A phenylalanine, its greasy ring flanked in sequence by a charged arginine and glutamate, sits on one helix of our target, an HTH Mu-type domain-containing protein from Burkholderiales.

Target sequence: MPQETRRALARKYKETVRPAGVFAVRNTLSGRLYVAGSLDVEGAMNRARFELGLGSHRNKALVRDWAAHGAANFSFEVIDRVKERDDPAFDRAAELEKLLVLWREELQCHGDRGYDAP

Starting minibinder, 72 residues: QNKFSSVEEAIEFIRELAEEMKELLKEDEEKERVEKYKEKMIEVLRKNGEEYLPPREVIIDMFADELEKILQ

Every structure and binding outcome here is a computational prediction, not a measurement. Each trial makes replacements in the working design, the best binder so far, and is compared with it.

## Trial 1: F13L, E20I, Y52L

Do F13L and E20I in the binder's first helix, with Y52L in a loop, weaken the interaction? Yes, they are predicted to weaken it. Neither the start nor this variant can be placed reliably on the target, so contacts cannot explain why.

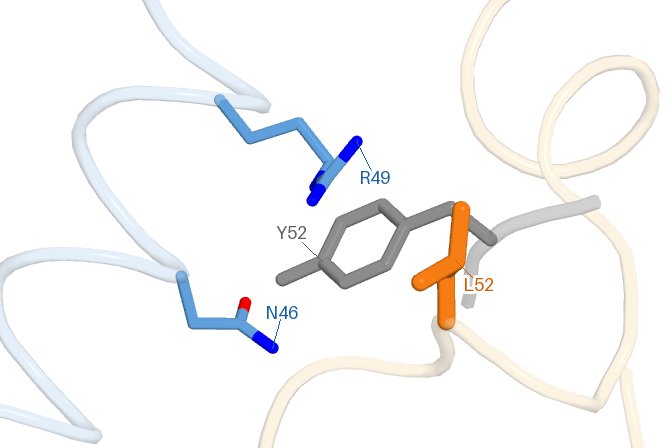
Y52L is shown with the old side chain in gray, the new one in orange, and target N46 and R49 in blue. Only one of the repeated predictions is pictured each time, with dashes for its possible hydrogen bonds; only those that persist from model to model count as bonds in the text.

## Trial 2: F13E, L17E, P54F

Is the binder improved by F13E and L17E in helix 1, plus P54F in the loop? It appears not; predicted binding worsens. Two hydrophobic side chains become charged and a rigid proline gives way to an aromatic residue. That might unsettle the fold, but there is still no dependable complex to inspect.

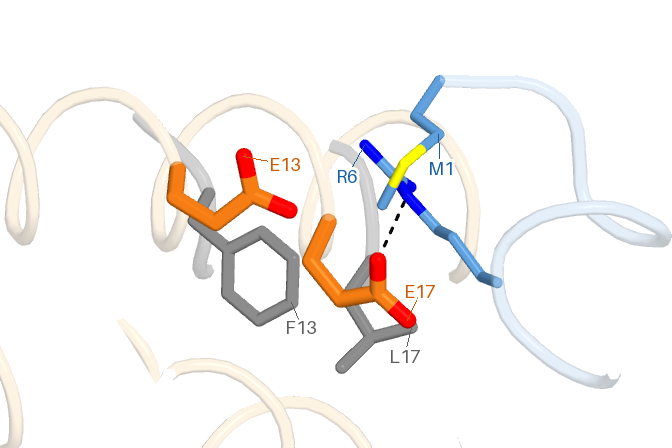
L17E and F13E are shown with target M1 and R6.

## Trial 3: V44R

Does V44R, in helix 2, leave affinity intact? No, computed affinity drops. A compact hydrophobic side chain becomes long and positive, but the binder's placement is uncertain with either, leaving the cause open.

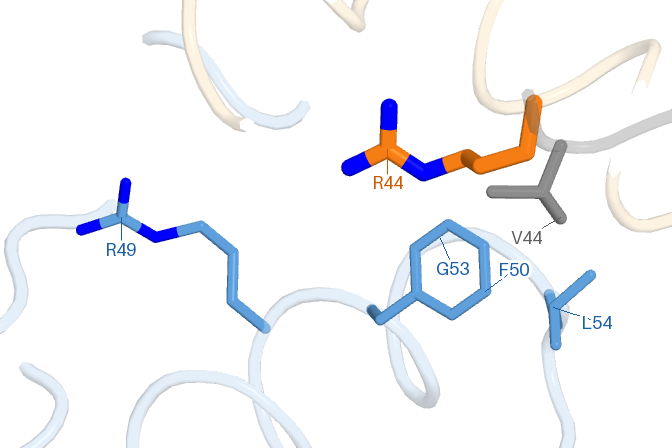
V44R is shown with target R49, F50, G53 and L54.

## Trial 4: V58E

How would V58E, in helix 3, change engagement with the target? It weakens the modelled engagement. Glutamate brings a negative charge to a nonpolar position, though again no trustworthy contacts exist to interpret.

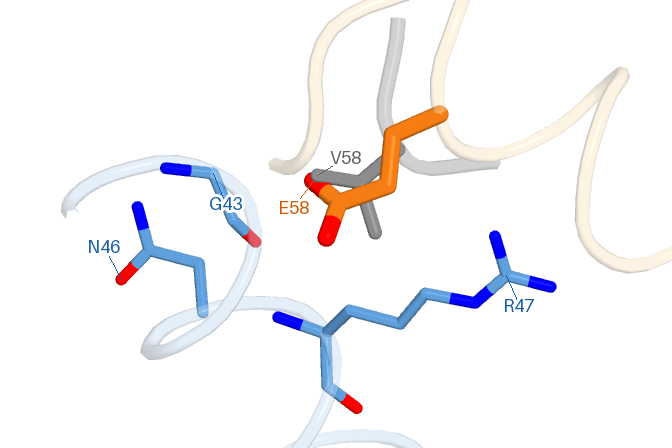
V58E is shown with target G43, N46 and R47.

## Trial 5: Y37D

What does Y37D, in helix 2, mean for binding? Enhanced binding is predicted. The binder now takes a definite position on the target, yet its new aspartate makes no lasting contact there. The benefit may be indirect, perhaps from removing a bulky ring that hindered this arrangement. Y37D is carried forward.

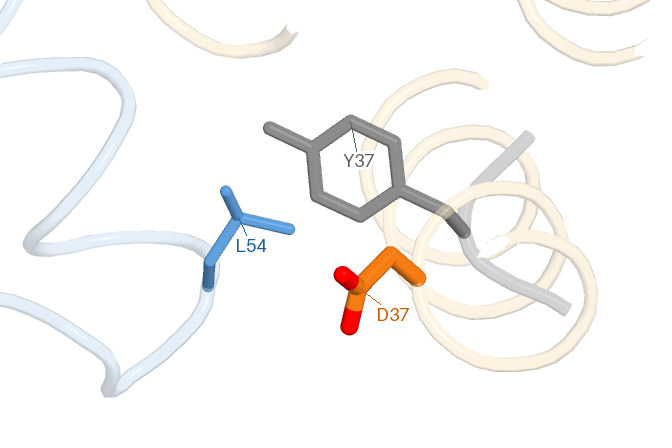
Y37D is shown with target L54.

## Trial 6: K40I

Is the K40I variant a stronger binder? No, it is predicted to be weaker. In helix 2, K40 rests against target L54, whereas isoleucine only grazes it. Lysine's long carbon chain probably supplies reach that isoleucine lacks.

The binder also shifts. Its I60 and A64 gain contacts with target L9 and R6 respectively, but its L17 and L45 lose theirs with target R6 and F50, and its E20 loses a salt bridge to R6.

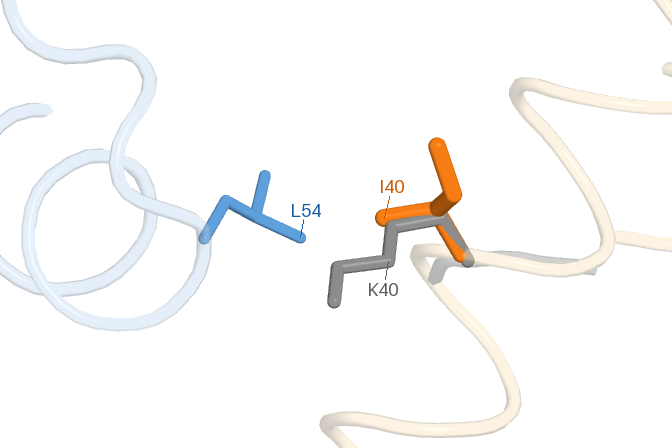
K40I is shown with target L54, the old binder overlaid on the new pose.

## Trial 7: V44K

Does V44K weaken the interaction? Yes, the predicted interaction is far weaker. Binder V44 lies against target G53 and L54, and with lysine there the binder has no reliable placement. A long, charged side chain seems hard to accommodate with the surrounding binder residues as they stand.

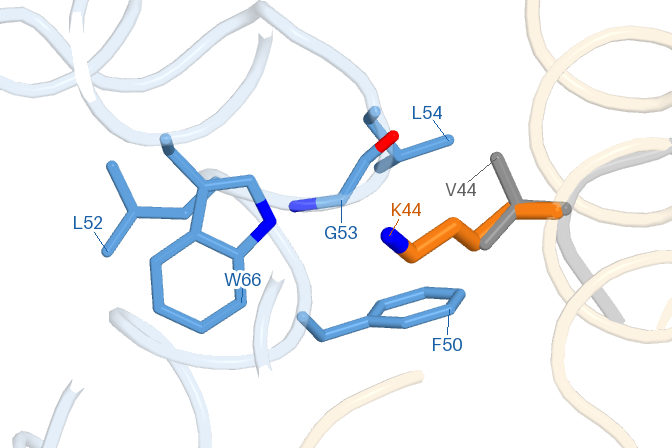
V44K is overlaid on the earlier pose, with target F50, L52, G53, L54 and W66.

## Trial 8: L17W

Is the binder improved by L17W? It appears not; computed binding worsens sharply. L17, in helix 1, leans on target R6, and with tryptophan the complex becomes uncertain. Although aromatic rings can stack on arginine, this one may be too large for the space.

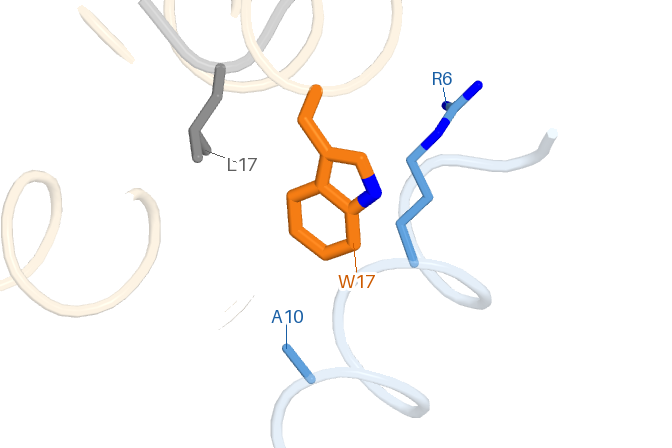
L17W is shown with target R6 and A10.

## Trial 9: L17E, V44S, Y52E

Do L17E, V44S and Y52E together leave affinity intact? No, predicted affinity drops. Binder E17 trades packing against target R6 for a salt bridge. The smaller S44 keeps target L54 but loses G53, and binder K40 also leaves L54.

In the loop, Y52 hydrogen-bonds to target N46, including its backbone, and lies against R49 and F50; glutamate merely brushes target A71. These losses plausibly outweigh the new salt bridge, but no single replacement can be blamed.

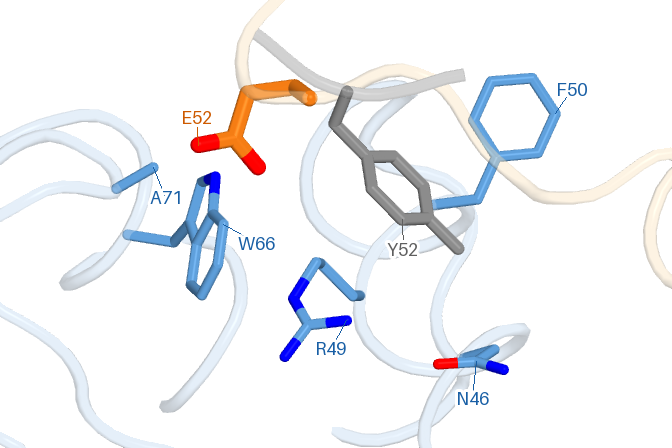
Y52E is shown with target N46, R49, F50, W66 and A71.

## Trial 10: M62H

How would M62H change engagement? It is expected to weaken it greatly. From helix 3, M62 nestles against target R47, F50 and E51, while the histidine variant finds no clear docking position. A flexible, nonpolar methionine can probably mould itself to this surface better than a rigid, polar ring.

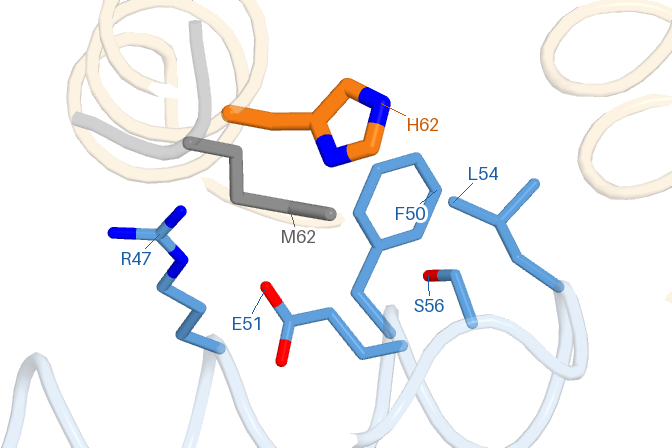
M62H is shown with target R47, F50, E51, L54 and S56.

## Trial 11: E57D

What is the binding consequence of E57D, in helix 3? Computed binding is enhanced. E57 touches target Y13, whereas aspartate, equally charged but one carbon shorter, has no consistent partner at this stage. The contacts do not explain the gain. E57D joins Y37D in the working design.

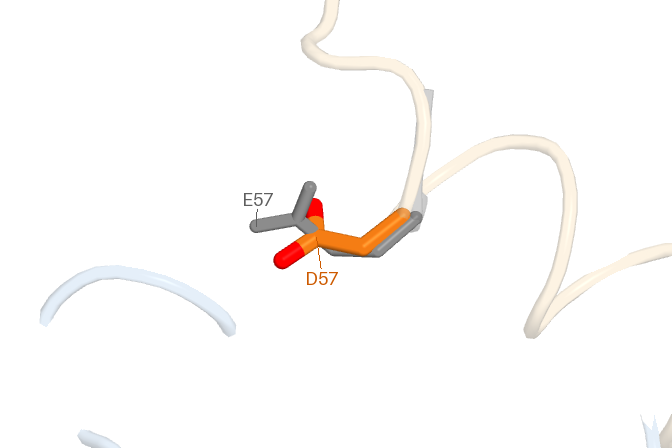
E57D is shown with the old binder overlaid on the new pose and no target residue near enough to draw.

## Trial 12: V44R

Does V44R make a stronger binder now that Y37D and E57D are present? No, it is predicted to be far weaker. Valine's fit against target G53 and L54 gives way to an ill-defined complex. As with lysine, length and charge appear poorly tolerated in this setting.

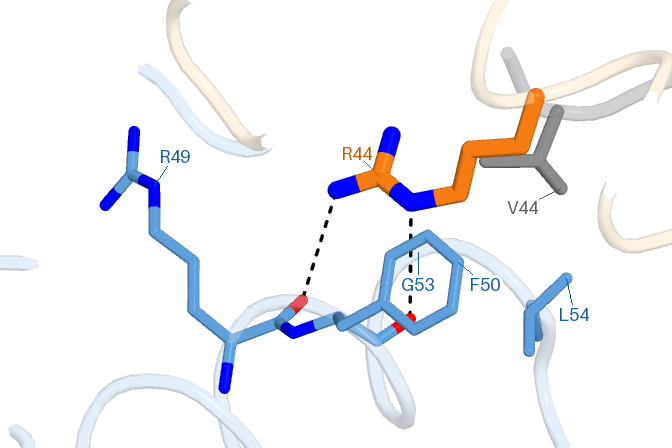
V44R is shown with target R49, F50, G53 and L54.

## Trial 13: D65Y

Does D65Y weaken the interaction? Yes, it weakens the modelled interaction severely. D65, in helix 3, forms a salt bridge with target R47, and the tyrosine variant cannot be placed with confidence. Losing that charge pair is a likely cause, though the added bulk may also matter.

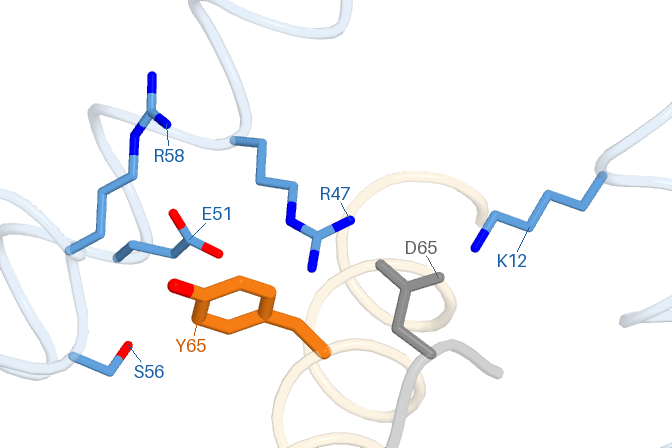
D65Y is overlaid on the earlier pose, with target K12, R47, E51, S56 and R58.

## Trial 14: I59M

Is the binder improved by I59M? It appears not; predicted binding is much worse. I59 only skims target F50, yet methionine leaves the binder without a settled position. So slight a contact hardly explains the loss; isoleucine's branched shape may instead help hold helix 3 within the binder's fold.

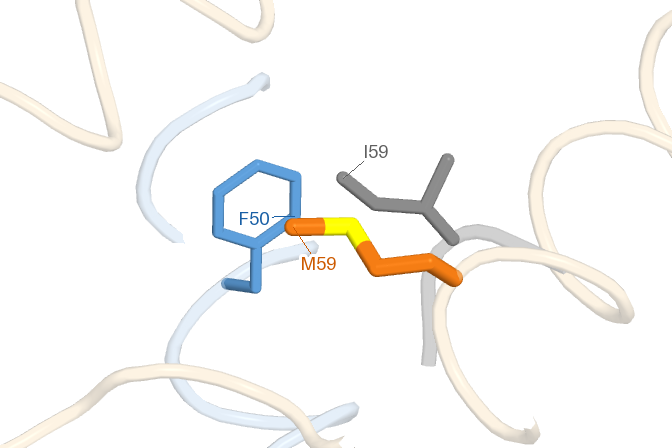
I59M is shown with target F50.

## Trial 15: P55V

Does P55V, in the loop before helix 3, leave affinity intact? No, computed affinity falls. Proline sits against target N46, while valine holds no contact. Binder V44 gains target F50, but binder K40 loses target L54, and Y52 loses its hydrogen bond to the target's N46 backbone. The loop seems to have a looser hold on N46.

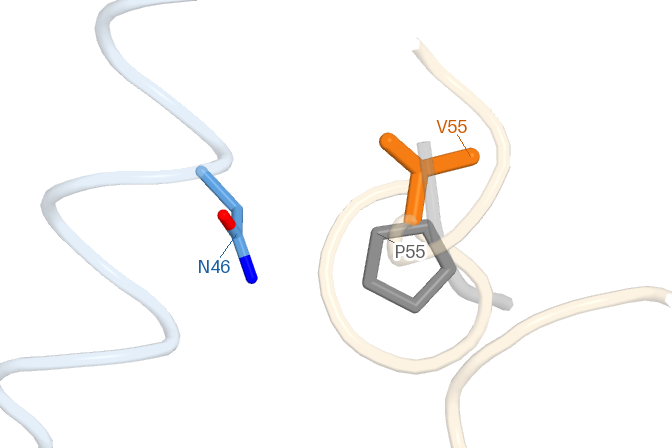
P55V is shown with target N46.

## Trial 16: V44R, Y52H, P55T

How would V44R, Y52H and P55T together change engagement? They strengthen the predicted engagement. The binder shifts, and its R44 keeps valine's contacts with target G53 and L54 while adding F50 and a hydrogen bond to the G53 backbone.

Of tyrosine's partners, binder H52 retains only target R49. Target N46 now hydrogen-bonds to the backbones of binder T55 and L53, and loses its contact with binder V58. Unlike proline, threonine has a backbone NH to offer, but so does valine, so that cannot be the whole explanation.

Since V44R alone is unfavorable, the loop replacements may permit an arrangement that accommodates arginine. The credit belongs to the combination, and all three are carried forward.

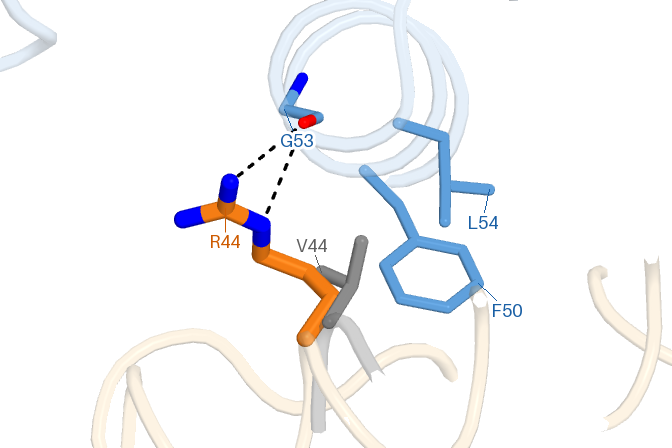
V44R is shown with target F50, G53 and L54.

## Trial 17: V58D, D61G, E68Y

What do V58D, D61G and E68Y, all in helix 3, mean for binding? Greatly reduced binding is predicted. In the working design, V58 lies against target R47, D61 and E68 form salt bridges with target R7, and E68 also touches target Q3. The variant has no dependable placement. It removes two acids facing R7, charges a nonpolar contact and adds a helix-loosening glycine, any of which could contribute.

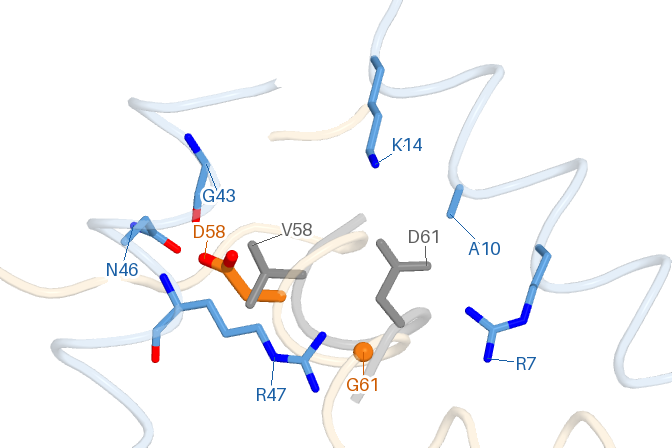
V58D and D61G are overlaid on the earlier pose, with target R7, A10, K14, G43, N46 and R47.

## Trial 18: Q1N

Is the Q1N variant a stronger binder? No, it is computed to be weaker. At the binder's N-terminus, glutamine just reaches target Y13, while the shorter asparagine has no regular partner. Binder V58 also regains target N46. These small changes do not clearly account for the outcome.

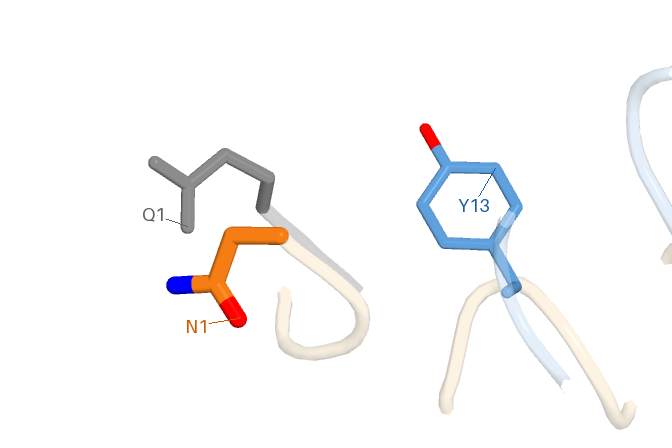
Q1N is shown with target Y13.

## What this target wants

The best design overall comes from trial 16 and carries Y37D, V44R, Y52H, P55T and E57D. It is predicted to bind far better than the start, with a confidently modelled interface.

Final sequence: QNKFSSVEEAIEFIRELAEEMKELLKEDEEKERVEKDKEKMIERLRKNGEEHLPTRDVIIDMFADELEKILQ

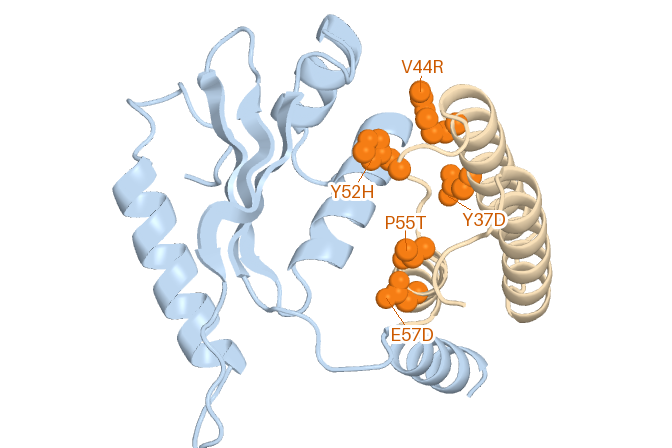
The whole final complex is shown with the target in pale blue, the binder in pale orange and the side chains that differ from the start as orange spheres.

The predictions favor a largely nonpolar cover for target F50, supplied by binder M41, L45, P54, I59 and M62, together with R44. Shape appears to matter as well as greasiness: methionine is preferred to histidine at 62, but isoleucine to methionine at 59. Binder I60 provides another nonpolar contact, against target R6, L9, A10 and Y13.

They also favor acids facing the target's arginines. Binder E20 pairs with target R6, D61 and E68 with target R7, and D65 with target R7 and R47. In the final complex, binder D57 pairs with target R18 too, despite lying near the like-charged target D40.

In the binder's loop, the preferred design has H52 against target R49 and the backbones of L53 and T55 hydrogen-bonded to target N46. Arginine at binder position 44 is favored only alongside Y52H and P55T; with the original loop, valine fares better. Aspartate is preferred to tyrosine at binder position 37, even without a direct contact.

The predictions argue against removing helix 3's salt-bridging acids, putting tryptophan at binder position 17, shortening binder K40 to isoleucine, or introducing a long, positive side chain at 44 on its own.